Researcher: What surface does this minibinder cover?

Modeller: A mostly helical face of a DUF309 domain-containing protein from Halorubellaceae, where a tryptophan, two histidines and several leucines lie between charged residues. All structures and binding effects described here are computed, with none measured.

Researcher: The target sequence is: MSTEPAPDRTPTNRLELSRAEAWVVHHVVLAHLLDEDADAQPWWALEVAEKLEAGENRFTAFEAWRLRCALVEYADRDATPEADVALSVAVVDRIDSEFDGPPAALC

The starting binder, 88 residues long, is: SIEREWERLEEILENNGIGEPFIYEILEKAAEVEGTGERAERILDIILNYRESGVSVEEIEEMIRSLKNEYVRRALMFLLKLVLEELQ

Predicted complex (target, then binder):
Amino acid sequence: MSTEPAPDRTPTNRLELSRAEAWVVHHVVLAHLLDEDADAQPWWALEVAEKLEAGENRFTAFEAWRLRCALVEYADRDATPEADVALSVAVVDRIDSEFDGPPAALC
Amino acid sequence: SIEREWERLEEILENNGIGEPFIYEILEKAAEVEGTGERAERILDIILNYRESGVSVEEIEEMIRSLKNEYVRRALMFLLKLVLEELQ
Repeated sequence: MSTEPAPDRTPTNRLELSRAEAWVVHHVVLAHLLDEDADAQPWWALEVAEKLEAGENRFTAFEAWRLRCALVEYADRDATPEADVALSVAVVDRIDSEFDGPPAALC
Repeated sequence: SIEREWERLEEILENNGIGEPFIYEILEKAAEVEGTGERAERILDIILNYRESGVSVEEIEEMIRSLKNEYVRRALMFLLKLVLEELQ
């Protein structure tokens, strides 16, 4: 069952990001996209990075949930600066407010 | 050279909330590939001083695309976008 997907019919919602939030999100997503050791499918990371780079602010629920998981992981690291934690948590809260998605445990 | 522009970098970053660690990470990643570190520093200096640089956006984009590290290319391109938006 392949193949080329039809033009995007998957619903999207707006996720507004400040410049500071976008900078942190872009960094986090690039780490996922470029992780050579990961088994995870990076297509969501590519889509989010490209959308940010194009100035797009609409994401699918799947993209938002994967991003949410990545931001929670980043915020939980001991080395993450406090400013980045605050920005990551703000985006996580906004995703929770704007999207109906899988429970965080599926991350 | 980037040290001479550090006060301006801090001002731009503060106005946008961009963390200094990511700028240092760009330079660290660039230094991992021979010949990329000096070029990345020069491009970063040009971006952060865009109004005074005299370098067109197209020229900056070409310089970034010539870099051999994908993280560095994408990060600098995104920084350019954010700086240009701040200048509007």

How do they meet?

Modeller: Binder helix 2 rests I18, F22 and I26 against target W23. From helix 5, F78 lies among target A22, W23, H26, L52 and E53, while Y71 hydrogen-bonds to target H27. This design is the first baseline, meaning the best binder so far, on which each trial makes its swaps.

Researcher: What comes of R to P at position 74 with K to R at position 81?

Modeller: Predicted affinity falls sharply, and no reliable pose emerges. In the baseline, R74 touches target L30 and forms a salt bridge with target E53, which K81 also contacts. Proline cannot keep that bridge and may distort helix 5, though the swaps are not separated.

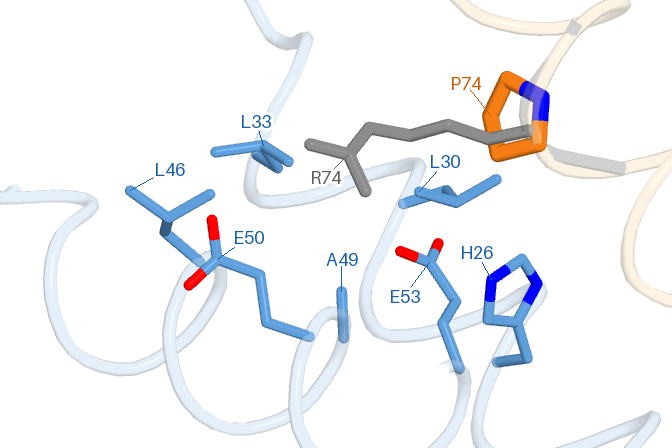
R to P at position 74, overlaid on the baseline pose near target L30 and E53, with the old side chain gray, the new orange and target residues blue. Each close-up shows one of several predicted models, with close polar atoms joined by dashes; a bond that most other predictions lack is treated as absent in the text.

Researcher: And G to A at position 19 with R to N at position 74?

Modeller: The predicted effect is strongly negative, with the binder's placement uncertain. Binder G19, in helix 2, only grazes target W23. Asparagine is short and neutral, so losing the bridge to target E53 is a plausible cause.

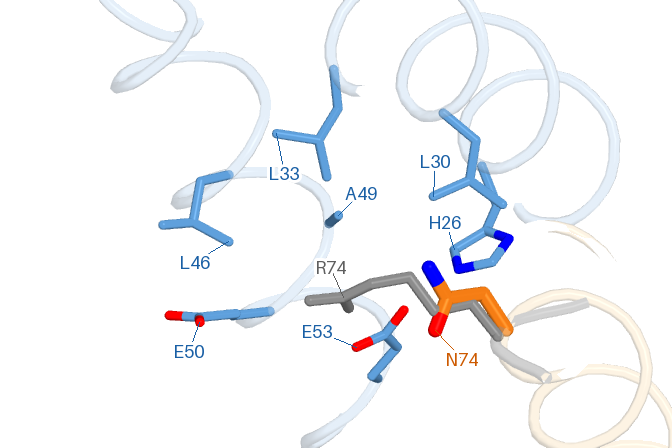
R to N at position 74, overlaid on the baseline pose near target L30 and E53.

Researcher: What about A to R at position 75 with E to A at position 86?

Modeller: Predicted affinity rises greatly, and both swaps enter the baseline. A75 hardly reaches the target from helix 5. R75 lies against target W23, H27 and L30, hydrogen-bonding to H26 and the W23 backbone. A86 gives up a salt bridge to target R19, so the arginine seems the likelier contributor.

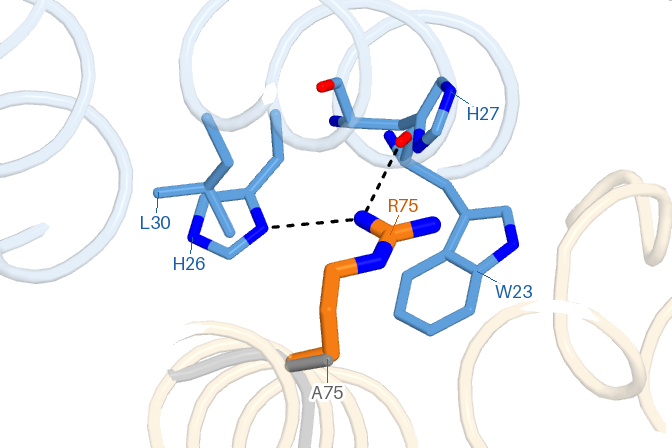
A to R at position 75, beside target W23, H26, H27 and L30.

Researcher: How does R to L at position 75 fare with L to F at position 79?

Modeller: There is a large fall in predicted affinity. L75 still touches target W23 and L30 but cannot make arginine's hydrogen bonds. Position 79 contacts target W23 with either side chain.

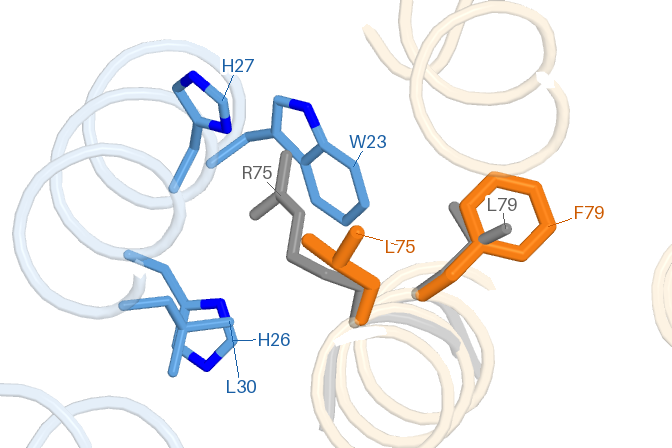
R to L at position 75 and L to F at position 79, near target W23 and L30.

Researcher: And I to V at position 18 with R to M at position 75?

Modeller: Predicted affinity falls steeply. The smaller V18 keeps target W23 but loses R19. M75 rests on target H27 and L30 without hydrogen bonds, suggesting that a long, flexible chain is insufficient, although either swap could matter.

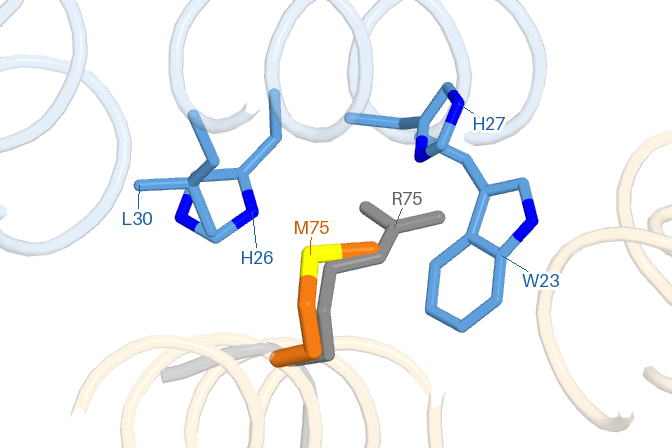
R to M at position 75, beside target W23, H26, H27 and L30.

Researcher: What follows from R to Q at position 75 with F to H at position 78?

Modeller: A strongly negative predicted effect, with no dependable pose to inspect. Glutamine has less reach than arginine, and histidine is more polar than phenylalanine, so both may weaken the hold around target W23 and H26.

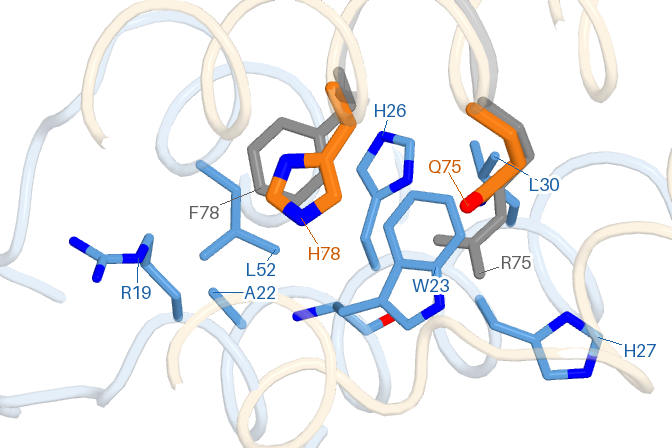
R to Q at position 75 and F to H at position 78, overlaid on the baseline pose near target W23 and H26.

Researcher: How about P to H at position 21 with L to Q at position 82?

Modeller: The predicted effect is positive, and both swaps carry forward. In helix 2, P21 touches target W23, whereas H21 meets target P81 and hydrogen-bonds to D84. Q82 loosens leucine's contact with target R19 and W23. The new bond may outweigh that loss, but neither swap is tested alone.

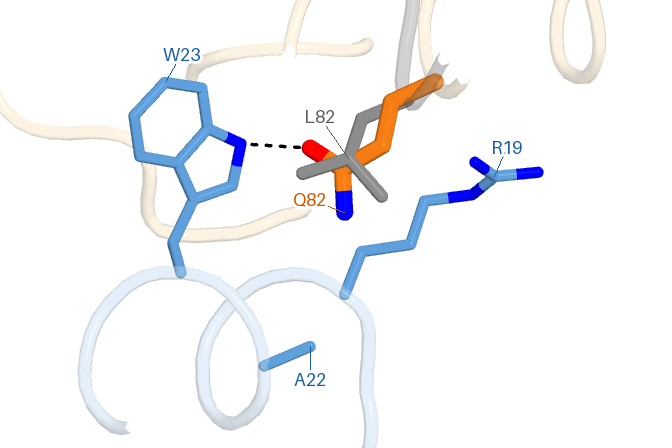
L to Q at position 82, near target R19, A22 and W23.

Researcher: And E to L at position 70 with R to Y at position 75?

Modeller: Predicted affinity falls far below the baseline. L70 loses glutamate's contact with target L34. Y75 hydrogen-bonds to target H27 instead of H26 and the W23 backbone, while binder Y71 shifts from target H27 to L33. The two tyrosines may compete for one partner.

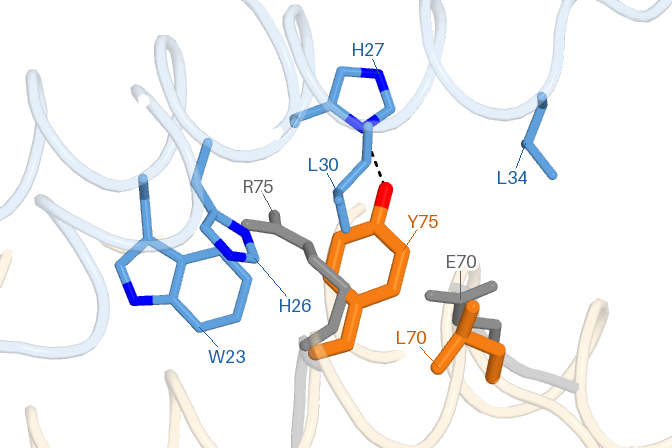
E to L at position 70 and R to Y at position 75, near target H27, L30 and L34.

Researcher: What does R to L at position 75 do alone?

Modeller: Its predicted effect is strongly negative. Leucine keeps only target L30, losing both hydrogen bonds and the contacts with target W23 and H27. This trial isolates position 75 and suggests that a hydrophobic chain cannot replace arginine's reach and polar tip.

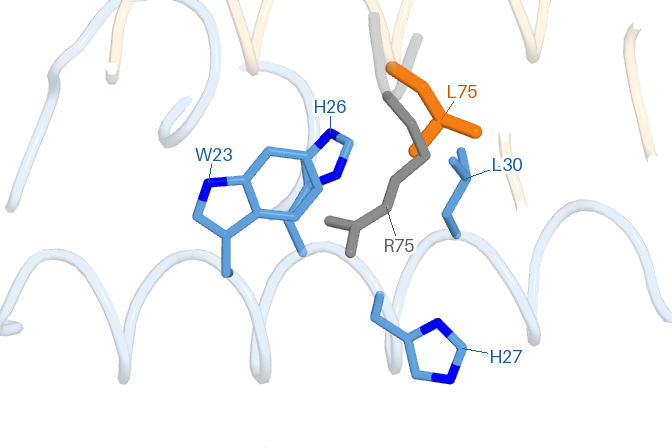
R to L at position 75, beside target W23, H26, H27 and L30.

Researcher: And T to E at position 36?

Modeller: Predicted affinity is essentially unchanged, so the baseline stays. Neither side chain at this loop position makes lasting contact with the target, which probably explains the indifference.

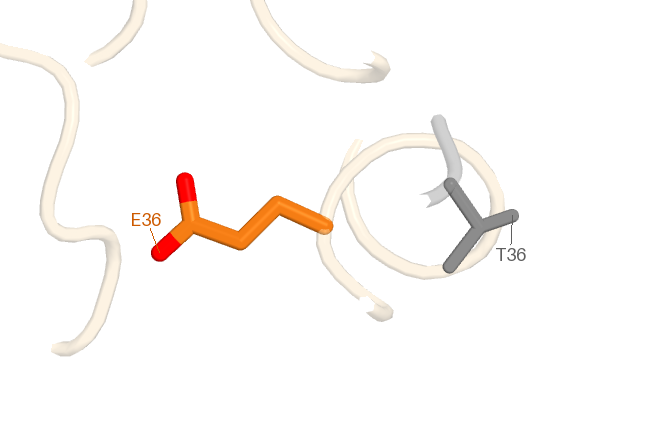
T to E at position 36, with the old binder overlaid on the new pose and no target residue close enough to draw.

Researcher: What about R to W at position 75?

Modeller: The swap brings a steep fall in predicted affinity. W75 touches only target W23, and arginine's hydrogen bonds disappear. Binder F22 also loses target D84. A broad, rigid ring apparently cannot reach the same partners.

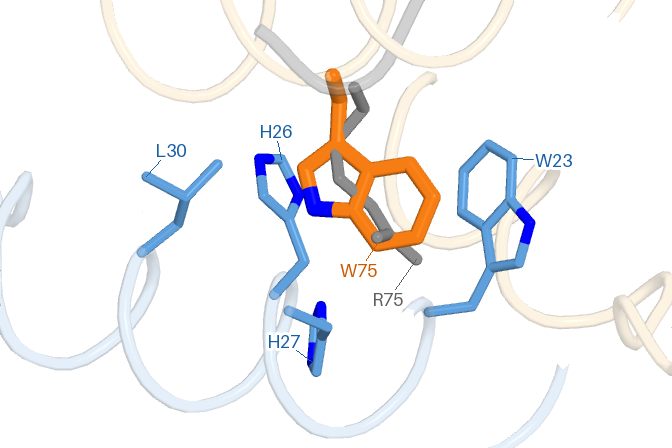
R to W at position 75, beside target W23, H26, H27 and L30.

Researcher: How does E to K at position 70 fare with K to R at position 81?

Modeller: The predicted effect is large and negative. K70 still touches target L34, and R81, like the baseline's lysine, only skims the area around target E53. The binder becomes more positively charged, but the contacts do not explain the result.

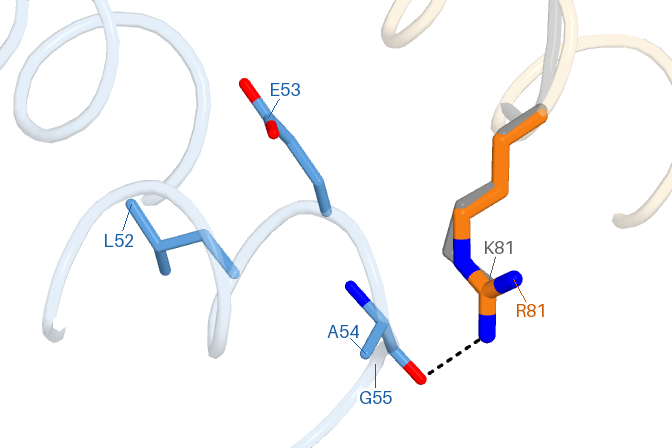
K to R at position 81, near target L52, E53, A54 and G55.

Researcher: And F to H at position 22 with F to L at position 78?

Modeller: Predicted affinity falls. Binder H22 gains hydrogen bonds to target W23 and D84 but loses phenylalanine's contact with V24 and H27. L78 keeps target W23 and H26 while losing A22, L52 and E53. The new bonds seem not to repay the reduced packing.

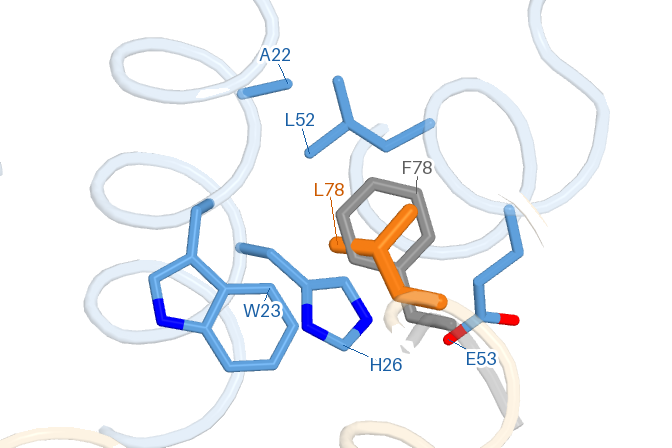
F to L at position 78, among target A22, W23, H26, L52 and E53.

Researcher: What comes of R to Y at position 74 with E to Y at position 85?

Modeller: Together they have a strongly negative predicted effect. Binder Y74 lies against target L30 and L33, and Y85 makes fuller contact with target R19 than glutamate does. However, the salt bridge to target E53 is gone, which may cost more than the rings add.

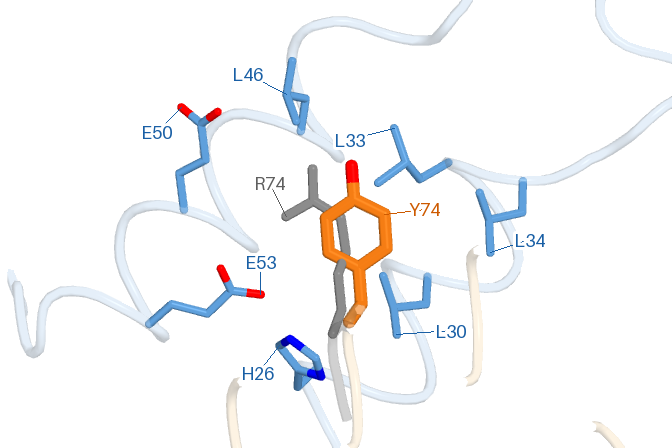
R to Y at position 74, near target L30, L33 and E53.

Researcher: And F to N at position 78?

Modeller: Predicted affinity falls sharply, and the binder has no convincing pose. Small, polar asparagine probably cannot fill the space that the phenyl ring occupies between target W23, H26 and L52.

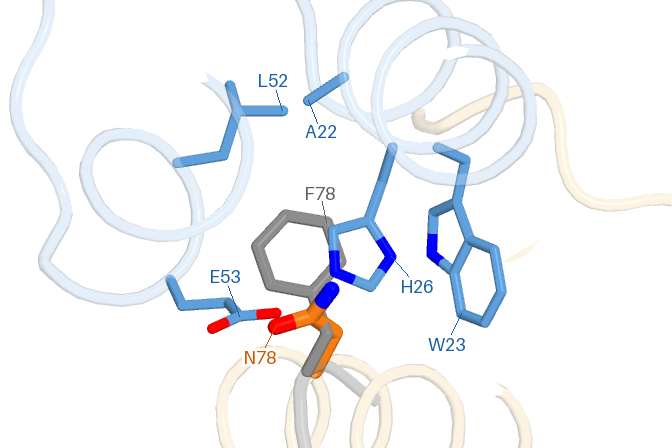
F to N at position 78, overlaid on the baseline pose near target W23, H26 and L52.

Researcher: How about G to L at position 17 with R to Y at position 75?

Modeller: The predicted effect is heavily negative. Loop residue L17, like glycine, only brushes the target. Y75 keeps contact with target W23, H27 and L30 but again bonds to H27, suggesting that arginine's particular hydrogen-bond partners matter.

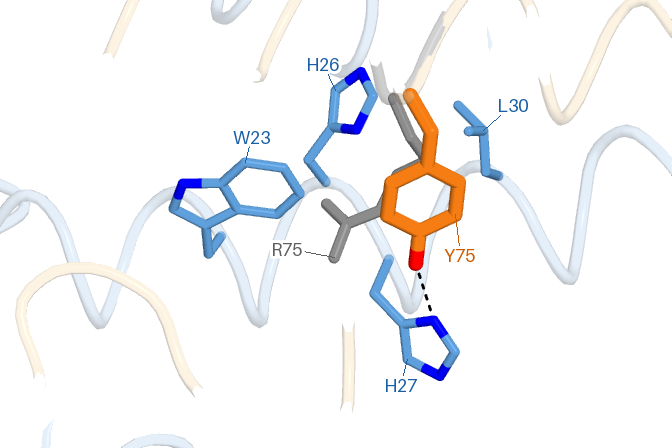
R to Y at position 75, beside target W23, H26, H27 and L30.

Researcher: What does E to V at position 70 do?

Modeller: Predicted affinity falls. Both side chains touch target L34 from helix 5, so the contacts give no clear reason. Glutamate's charge may help, since the leucine, lysine and valine variants all remove it and all fare worse.

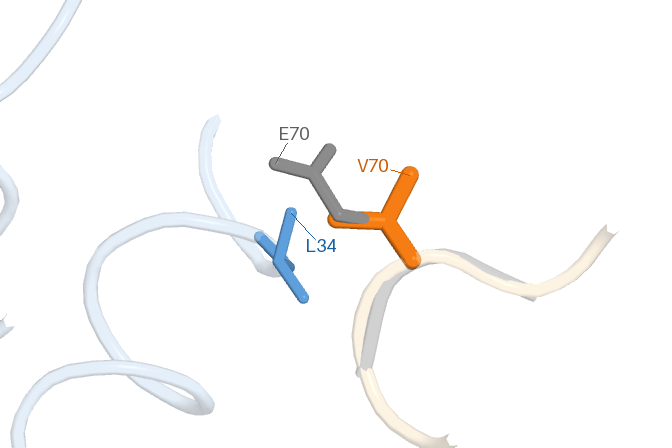
E to V at position 70, beside target L34.

Researcher: And N to P at position 16?

Modeller: Predicted affinity rises, and the swap joins the baseline. N16 touches target R19 and shares a backbone hydrogen bond with A20, whereas P16 merely grazes target A83. In helix 1, however, binder L9 now meets target W23, and L13 meets target R19 and A20. Proline may shape the loop so as to bring that helix in.

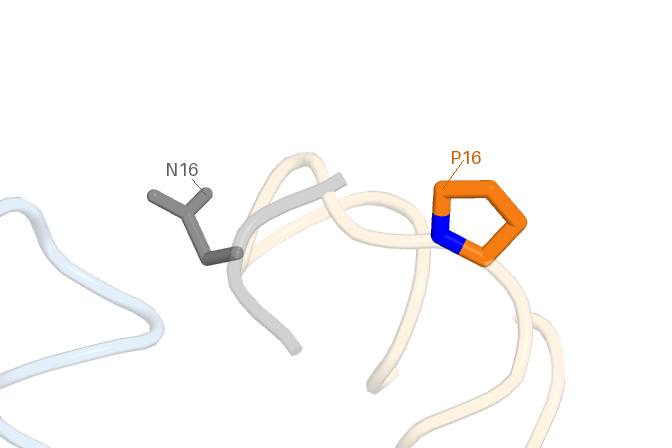
N to P at position 16, with the old binder overlaid on the new pose and no target residue close enough to draw.

Researcher: Which design is best overall?

Modeller: That one, carrying P16, H21, R75, Q82 and A86. Its predicted affinity is far above the starting design's, and its interface is modelled with confidence. Its sequence is: SIEREWERLEEILENPGIGEHFIYEILEKAAEVEGTGERAERILDIILNYRESGVSVEEIEEMIRSLKNEYVRRRLMFLLKQVLEALQ

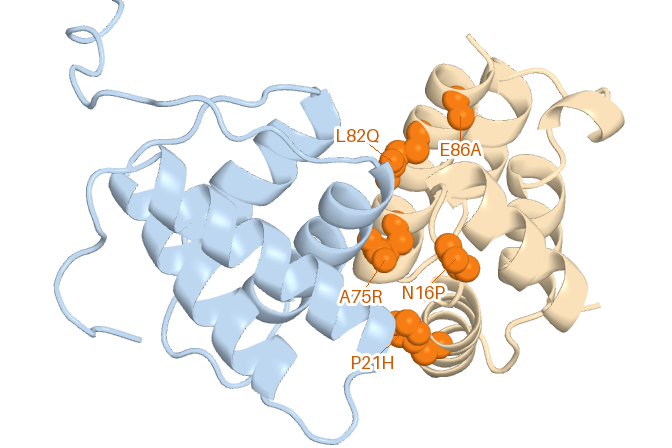
The whole final complex, with the target pale blue, the binder pale orange and side chains that differ from the start as orange spheres.

Researcher: So what does this target want from a binder?

Modeller: The predictions favor three anchors on helix 5. Position 75 wants arginine, lying along target W23, H27 and L30 and bonding to H26 and the W23 backbone. Position 78 wants a phenyl ring reaching from target W23 to L52. Position 74 appears to want arginine for the bridge to target E53, though it only changes alongside other swaps.

Around these, the predictions favor glutamate at 70 and proline at 16, with helix 1 leucines against the target. Paired swaps give more tentative support to phenylalanine at 22 and to histidine at 21, facing target D84. They argue against hydrophobic or aromatic replacements at 75, a small polar residue at 78, and losing the charge at 70 or 74.